Changing a nanobody against 4-carboxymuconolactone decarboxylase

The target is 4-carboxymuconolactone decarboxylase, an enzyme from the bacterial family Nocardioidaceae. The site is a mostly helical surface where charged side chains, especially arginines, sit beside small nonpolar patches.

The target sequence is: MSVLSDLESSDDPTVRQGLATRRAVLGEAYVRRTLEREAGPGDEQQHLLTGQVWGTLWNREALDRRSRSLVTIALLVAGGHGDELEAHVLGGLRNGLTAEEITEVAIHCGAYCGAPVGLAGMRRVKAALARAATTA

The binder starts as this 116-residue nanobody: EVKLVESGGGLVQPGGSLRLSCAASGSTLIFYEMGWYRQTPGKQRDLVADIAINGFIEYGDSVKGRFTISRDNTKNTVYLQMNSLKPEDTAVYYCYGVLDGIGSYWGQGTQVTVSS

Folding the sequences together gives this model.
């Protein structure tokens, strides 16, 4: 059984809803690439993440989906998580962010987290934006 | 019940064109994402193209510049214009759609065969 199919068939409705939200934010292609793999020990973390982050946090109303993408992109720049950053740059575009807004986040992070952090994040942001532009 | 129905598949010579359509029925909600995957025997489904409700588009690397995806939100319908077809494009093409907060749905597939 794949991790993806286990999430799809979860008895927990918050996990099923979380998977649907994750797909809407990051896209089906990313979700399949990440989760279409053999399930094994430790994949309980994906059930927790899907339920808690995607089924609960991303559905809270105090910040809309585009604002949550801005926050998430900033945290991924600051934390140096380039692969997840690229996924969330594309997800940000899906949630109504502009390329200008996303690059502004990386600039902001450089000022608060240090220039090397911001420059590294900007390289990944630019790579993701270039891929998105070539598919339009 | 929600259903996705593909149409437009068939046999075409290399260099030719086809247009696929996929219409959703059984839902008054607009799909957040609609798109196309394809599968050849013995391989996993590969992304061909997807299009979000706001018009954001992603193409698979092998089809960029040759295929064009579009959607009509008033009809819950997605289209795939396939130009400059190659034998490597031969596959079963599956439509899919995502209803935000509900789930994802797949069509039954339509065969596209590119051969001389």
């Amino acid at each position: 059984m794949s991790v993806l199919s286990d999430l799809e068939s979860s008895d927990d409705p918050t996990v099923r809803q979380g998977l649907a939200t994750r797909r809407a934010v990051l896209g089906e292609a990313y979700v399949r690439r990440t989760l279409e793999r053999e399930a094994g020990p430790g994949d309980e973390q994906q059930h927790l993440l899907t339920g808690q982050v995607w089924g609960t946090l991303w559905n809270r109303e105090a910040l809309d989906r585009r604002s949550r993408s801005l926050v998430t992109i900033a945290l991924l720049v600051a934390g140096g998580h380039g692969d997840e950053l690229e996924a969330h740059v594309l997800g940000g575009l899906r949630n109504g962010l502009t390329a200008e807004e996303i690059t502004e986040v990386a600039i902001h992070c450089g000022a608060y987290c240090g220039a090397p952090v911001g420059l590294a994040g900007m390289r990944r942001v630019k790579a993701a934006l270039a891929r998105a532009a070539t598919t339009a | 019940e929600v259903k996705l129905v593909e149409s437009g598949g068939g046999l075409v010579q290399p260099g030719g064109s086809l247009r696929l359509s996929c219409a959703a029925s059984g839902s008054t909600l607009i799909f957040y994402e609609m798109g196309w995957y394809r599968q050849t025997p013995g391989k996993q489904r590969d992304l061909v193209a997807d299009i979000a409700i706001n018009g954001f588009i992603e193409y698979g690397d092998s089809v960029k510049g040759r295929f064009t995806i579009s959607r009509d939100n008033t009809k819950n319908t997605v289209y795939l214009q396939m130009n400059s077809l190659k034998p490597e494009d031969t596959a079963v093409y599956y439509c899919y759609g995502v209803l935000d907060g509900i789930g994802s749905y797949w069509g039954q597939g339509t065969q596209v065969t590119v051969s001389s």

Every structure and binding outcome here is computed rather than measured. Residues are numbered sequentially along each chain, without an antibody numbering scheme.

In the starting model, all three binding loops meet the target. E33 in CDR1 and D50 in CDR2 form salt bridges with target R94, while D100 in CDR3 pairs with target R65. The nanobody's framework also takes part, with Y37 and W106 resting against target E28 and R32.

Would making D50E, F56L, D100V and I102L improve the starting design? No, the prediction is a large setback. In CDR2, D50 pairs with target R94 and F56 covers target L93, R94 and A132. In CDR3, D100 pairs with target R65 and I102 grazes target A20. The variant has no reliable pose, so its contacts are unknown. Valine cannot keep a salt bridge, which may contribute.

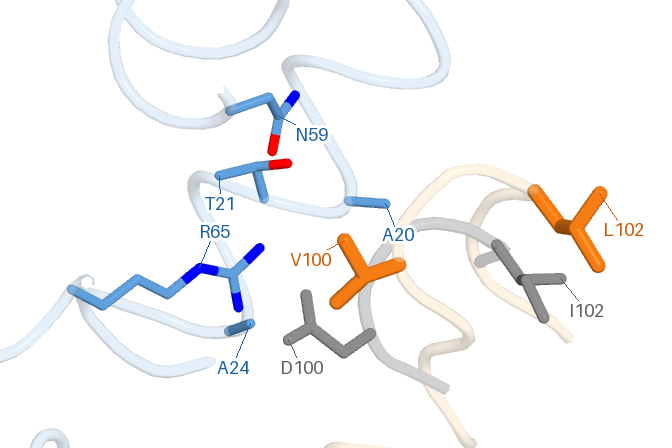
D100V and I102L near target A20, A24 and R65, with old side chains gray, new ones orange and target residues blue. Throughout, dashed lines are the polar contacts of just the one model drawn; the text goes by what most predictions agree on, which may be fewer bonds.

Is a variant with Y32N, I57A, I102E and S104D expected to keep, gain or lose binding? It is likely to lose a great deal. Originally, binder Y32 rests on target A24 and hydrogen-bonds to target N95, binder S104 hydrogen-bonds to target R23, and both isoleucines make only glancing contact. Added acids might seem suited to an arginine-rich site, but this combination cannot be placed with confidence.

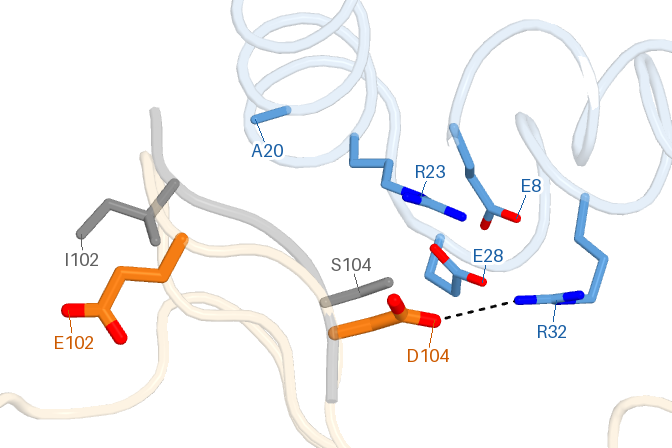
S104D and I102E near target A20, R23, E28 and R32.

Should we anticipate weaker binding with A52T, N54R, F56L and S104F? Yes, much weaker binding is predicted, with no dependable pose. Binder N54 hydrogen-bonds to the backbone of target L93 and R94, with A52 and F56 of the same loop close by. Arginine could bring repulsion there, and phenylalanine at binder 104 lacks the hydroxyl for bonding to target R23.

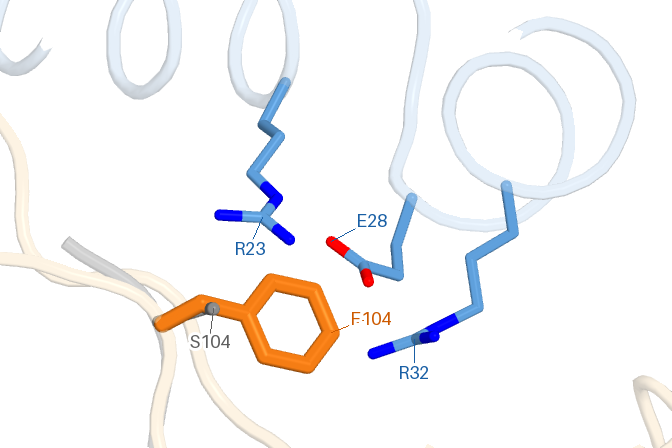
S104F overlaid on the earlier design's pose, beside target R23, E28 and R32.

Is predicted binding worse or better with Y59S and S104K? Worse. Binder Y59 only brushes target T135, whereas S104 lies against target R23. A long, positive lysine beside that arginine is a plausible culprit, though the uncertain pose cannot confirm it.

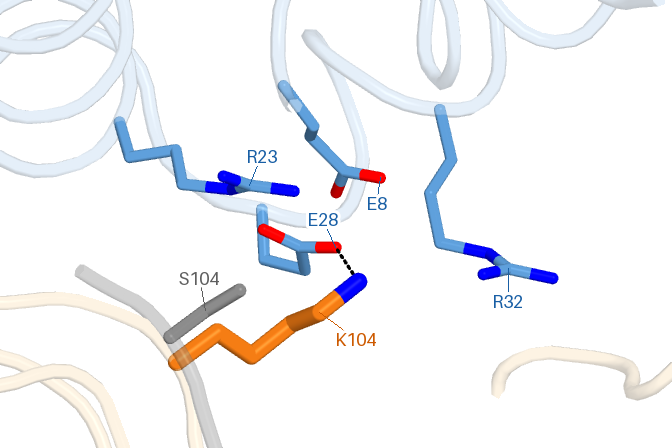
S104K near target E8, R23, E28 and R32.

Would D100E alone improve on the starting design? No, it is a predicted setback. Binder D100 sits against target A24 while pairing with target R65. Glutamate keeps the charge and adds one methylene, yet leaves no trustworthy pose. This suggests that reach matters here as well as charge.

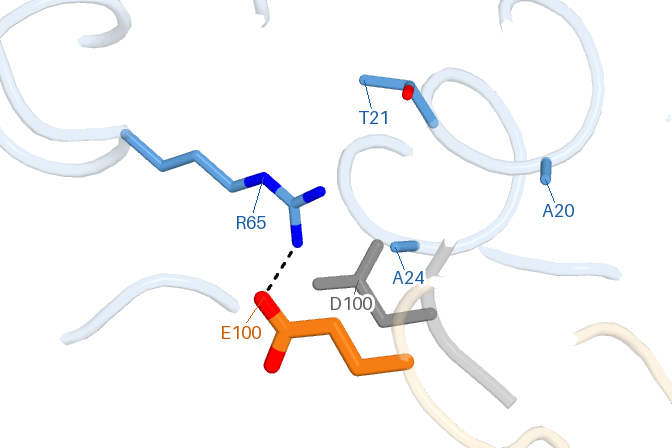
D100E near target A20, T21, A24 and R65.

With Y32Q and Y96N, should the nanobody keep, gain or lose binding? It is predicted to gain a great deal, and this becomes the best design so far. Binder Q32 still touches target A24, without tyrosine's hydrogen bond to target N95, and N96 in CDR3 still touches target E28.

Elsewhere, binder Y37 shifts its packing from target R32 to A29, binder Q44 bonds to the backbone of target E36, and binder E58 pairs with target R94. Binder S104 loses its hydrogen bond to target R23. Removing bulky rings may let the nanobody settle differently, but neither change can be credited alone.

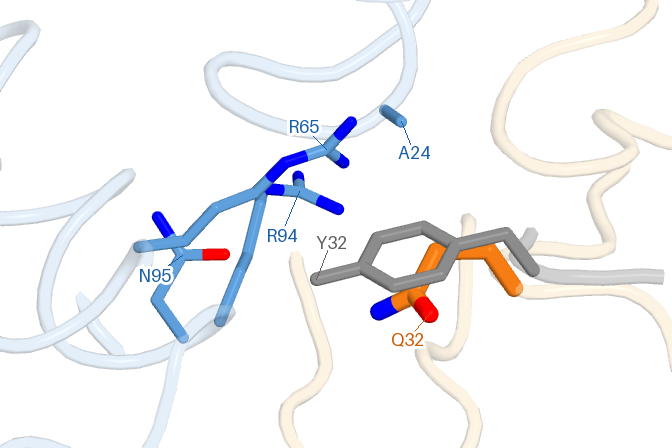
Y32Q near target A24, R65, R94 and N95.

Would we expect adding D50W, N54D, G101F and G103I to weaken binding? Yes, the predicted loss is large, and no convincing pose emerges. Tryptophan removes binder D50's salt bridge to target R94, and aspartate lacks the amide with which N54 can donate a hydrogen bond to target L93. The two CDR3 glycines lie near target Q17 and A20, where bulky replacements may distort the loop.

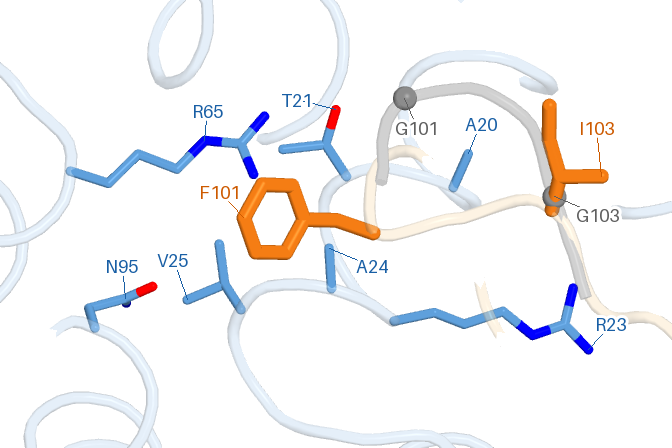
G101F and G103I overlaid on the earlier design's pose, near target A20, T21, R23 and A24.

Does E58L make predicted binding worse or better? Better, and the change is carried forward. This CDR2 residue trades its salt bridge with target R94 for packing against target L90 and R131. Binder E33 and D50 already pair with R94, so another acid may add little, while leucine suits both a neighboring leucine and the nonpolar stem of an arginine.

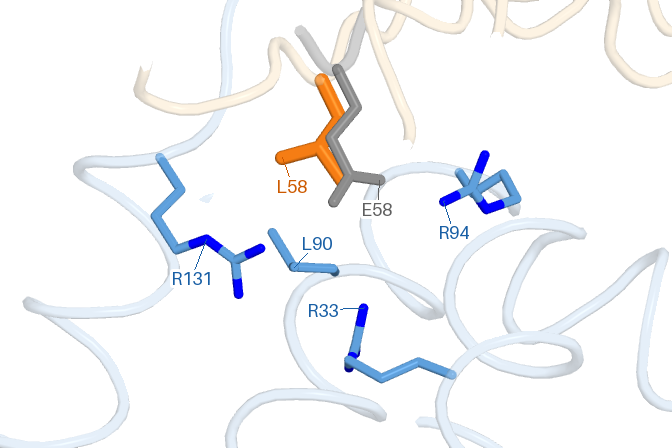
E58L near target L90, R94 and R131.

Would N54R, I57A, N96Y and G101N improve the best design so far? No, they are a major predicted setback. Binder R54 touches target G96 but gives up the bonds to the backbone of target L93 and R94. Binder A57 keeps a backbone hydrogen bond with target A133, yet loses isoleucine's packing along target A133, T134 and T135.

Binder Y96 still meets target E28, while binder Y37 regains target R32 and Q44 loses target E36, partly undoing the earlier rearrangement. New hydrogen bonds, including those from binder N101 to target T21 and N59, apparently fail to compensate.

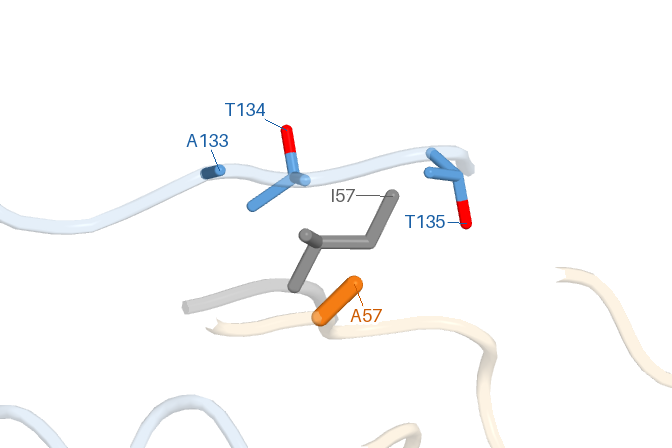
I57A beside target A133, T134 and T135.

Is binding likely to hold, rise or fall with D50E, F56I, I57K and D100W? It is predicted to fall sharply. These changes alter the partners of target R94 and R65, along with two CDR2 side chains that lie against target L90, L93 and the C-terminal tail. Tryptophan cannot replace D100's charge, but without a reliable pose the causes stay tangled.

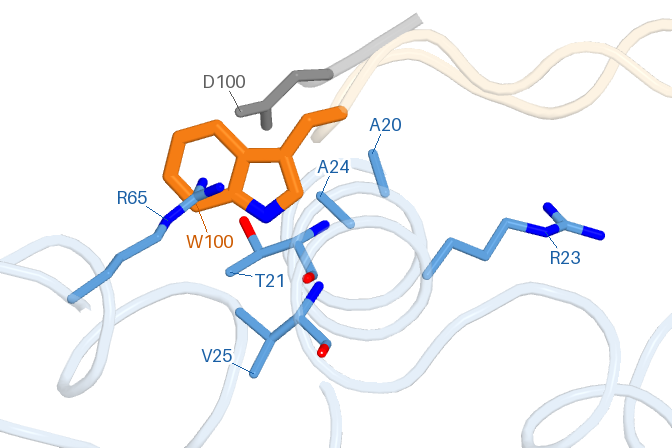
D100W overlaid on the earlier design's pose, near target R23, A24 and R65.

Should we anticipate weaker binding from I30P, F56V, I102V and S104T? No, better binding is predicted, and all four are kept. Binder T104 retains serine's contact with target R23 and hydrogen bond to target E28, and adds packing against E28, plausibly through its extra methyl group. Binder V56 covers only target L93, less than phenylalanine does, but binder A52 now meets target R94 and K64 bonds to the backbone of target A130. Binder position 30 still makes no steady contact, and 102 still skims target A20. The gain belongs to the group.

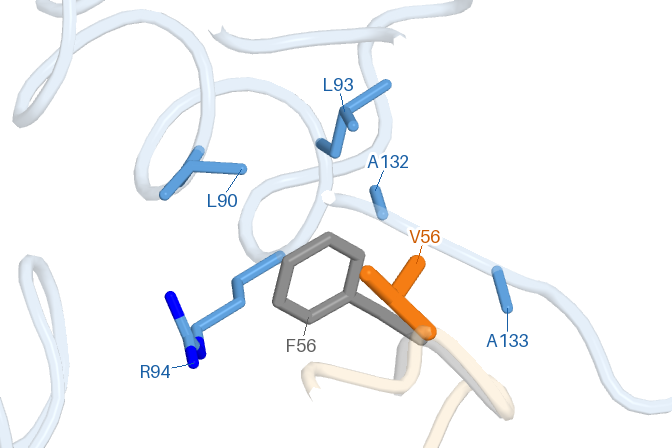
F56V near target L90, L93, R94 and A132.

Is modelled binding worse or better with G55T and N96R? Much worse, with no dependable pose. Binder G55 makes a backbone hydrogen bond with target T135, in a loop shape that threonine may resist. Arginine at binder 96 complements target E28 in charge but may be too large.

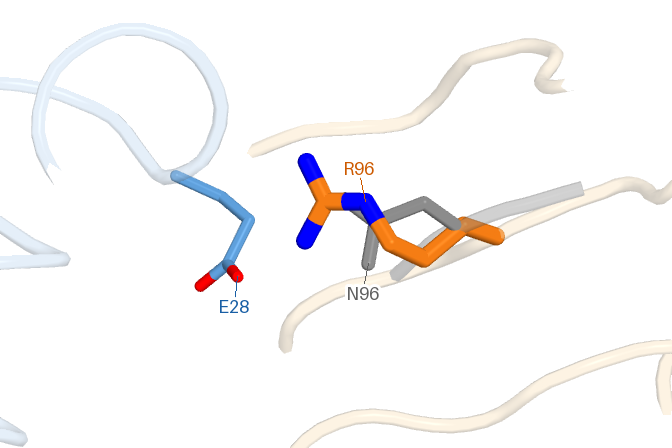
N96R beside target E28.

Would swapping in D100I and T104D give us a better binder? No, a large setback is predicted, and the pose is uncertain. Isoleucine cannot maintain binder D100's salt bridge to target R65. Aspartate at binder 104 would put a negative charge where threonine touches target E28, so either change could hurt.

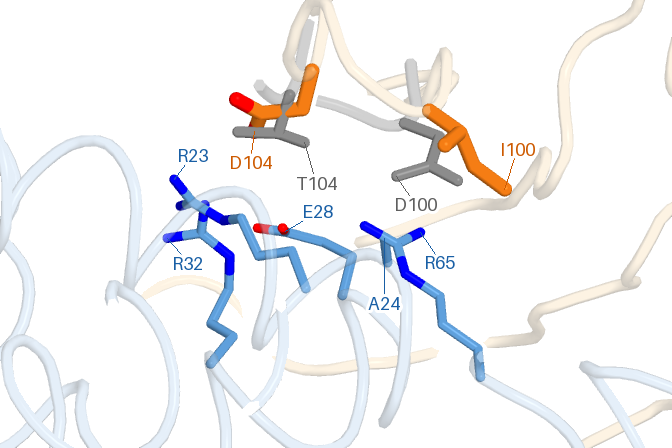
T104D and D100I near target R23, A24, E28 and R65.

Is N96K expected to keep, gain or lose binding? It is likely to lose heavily. Lysine touches target E28, as asparagine does, but forms no salt bridge. Binder Y37 shifts from target A29 back to R32, and binder W106 and K64 lose target E28 and A130 respectively, although T104 gains a hydrogen bond to target R23. The longer side chain seems to unsettle the surrounding framework contacts.

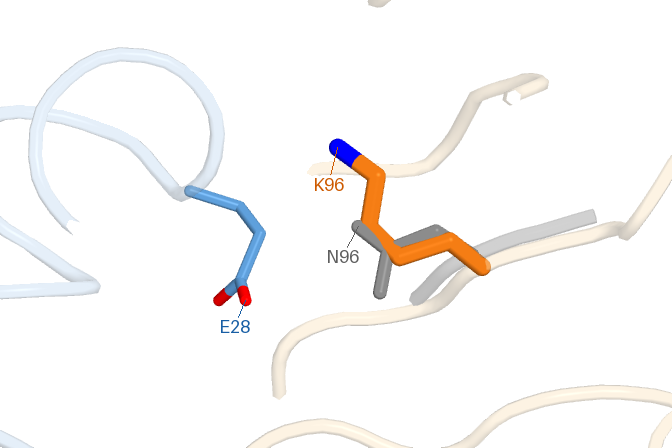
N96K beside target E28.

Would we anticipate weaker binding with G101Q? No, comparable binding is predicted, so this round leaves the best design so far unchanged. Glutamine turns a faint contact with target Q17 into a hydrogen bond, but binder G55 and K64 lose their bonds to target T135 and A130. The effects may cancel.

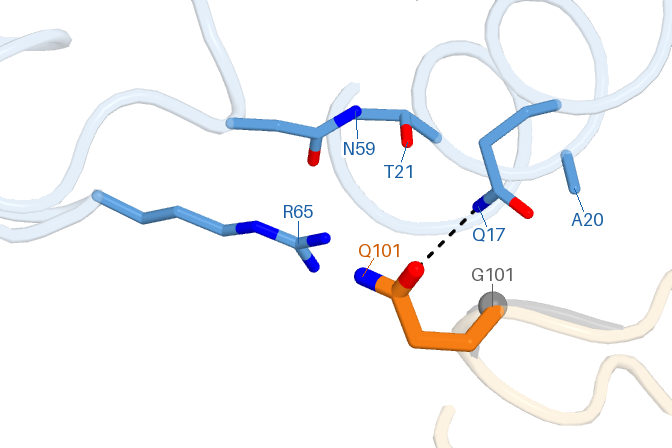
G101Q near target Q17, A20 and T21.

The best design overall carries I30P, Y32Q, F56V, E58L, Y96N, I102V and S104T. It has a confidently modelled interface and is predicted to bind far better than the start.

Its sequence is: EVKLVESGGGLVQPGGSLRLSCAASGSTLPFQEMGWYRQTPGKQRDLVADIAINGVILYGDSVKGRFTISRDNTKNTVYLQMNSLKPEDTAVYYCNGVLDGVGTYWGQGTQVTVSS

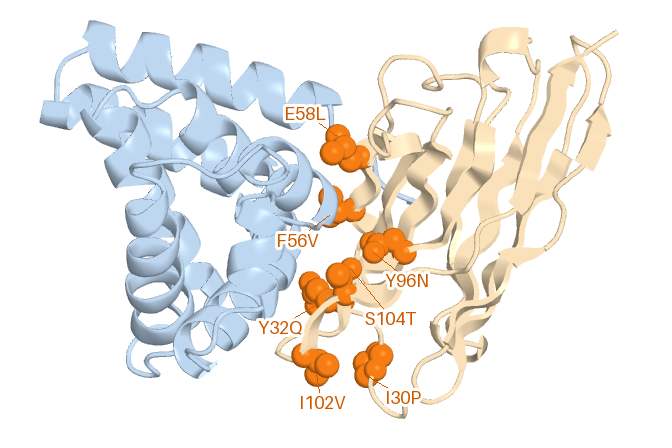
The whole final complex, with the target pale blue, the binder pale orange and side chains that differ from the start as orange spheres.

Against this target, the predictions favor well-placed acids: binder E33 and D50 facing target R94, and D100 facing target R65, where even glutamate does worse. In CDR2 they favor leucine at 58 against target R131, and retain N54, G55 and I57 for backbone bonds and packing around target L93, R94 and the tail. Valine can serve at binder 56.

Around target R23, A24 and E28, the favored combination is binder Q32, a compact, neutral N96 and a small hydroxyl-bearing T104, supported by framework Y37 and W106. The predictions argue against long or bulky side chains at binder 96, most directly lysine. On the weaker evidence of grouped changes, they also discourage charge or bulk at 104, charge at 54, trimming I57 and giving up the acids at 50 and 100.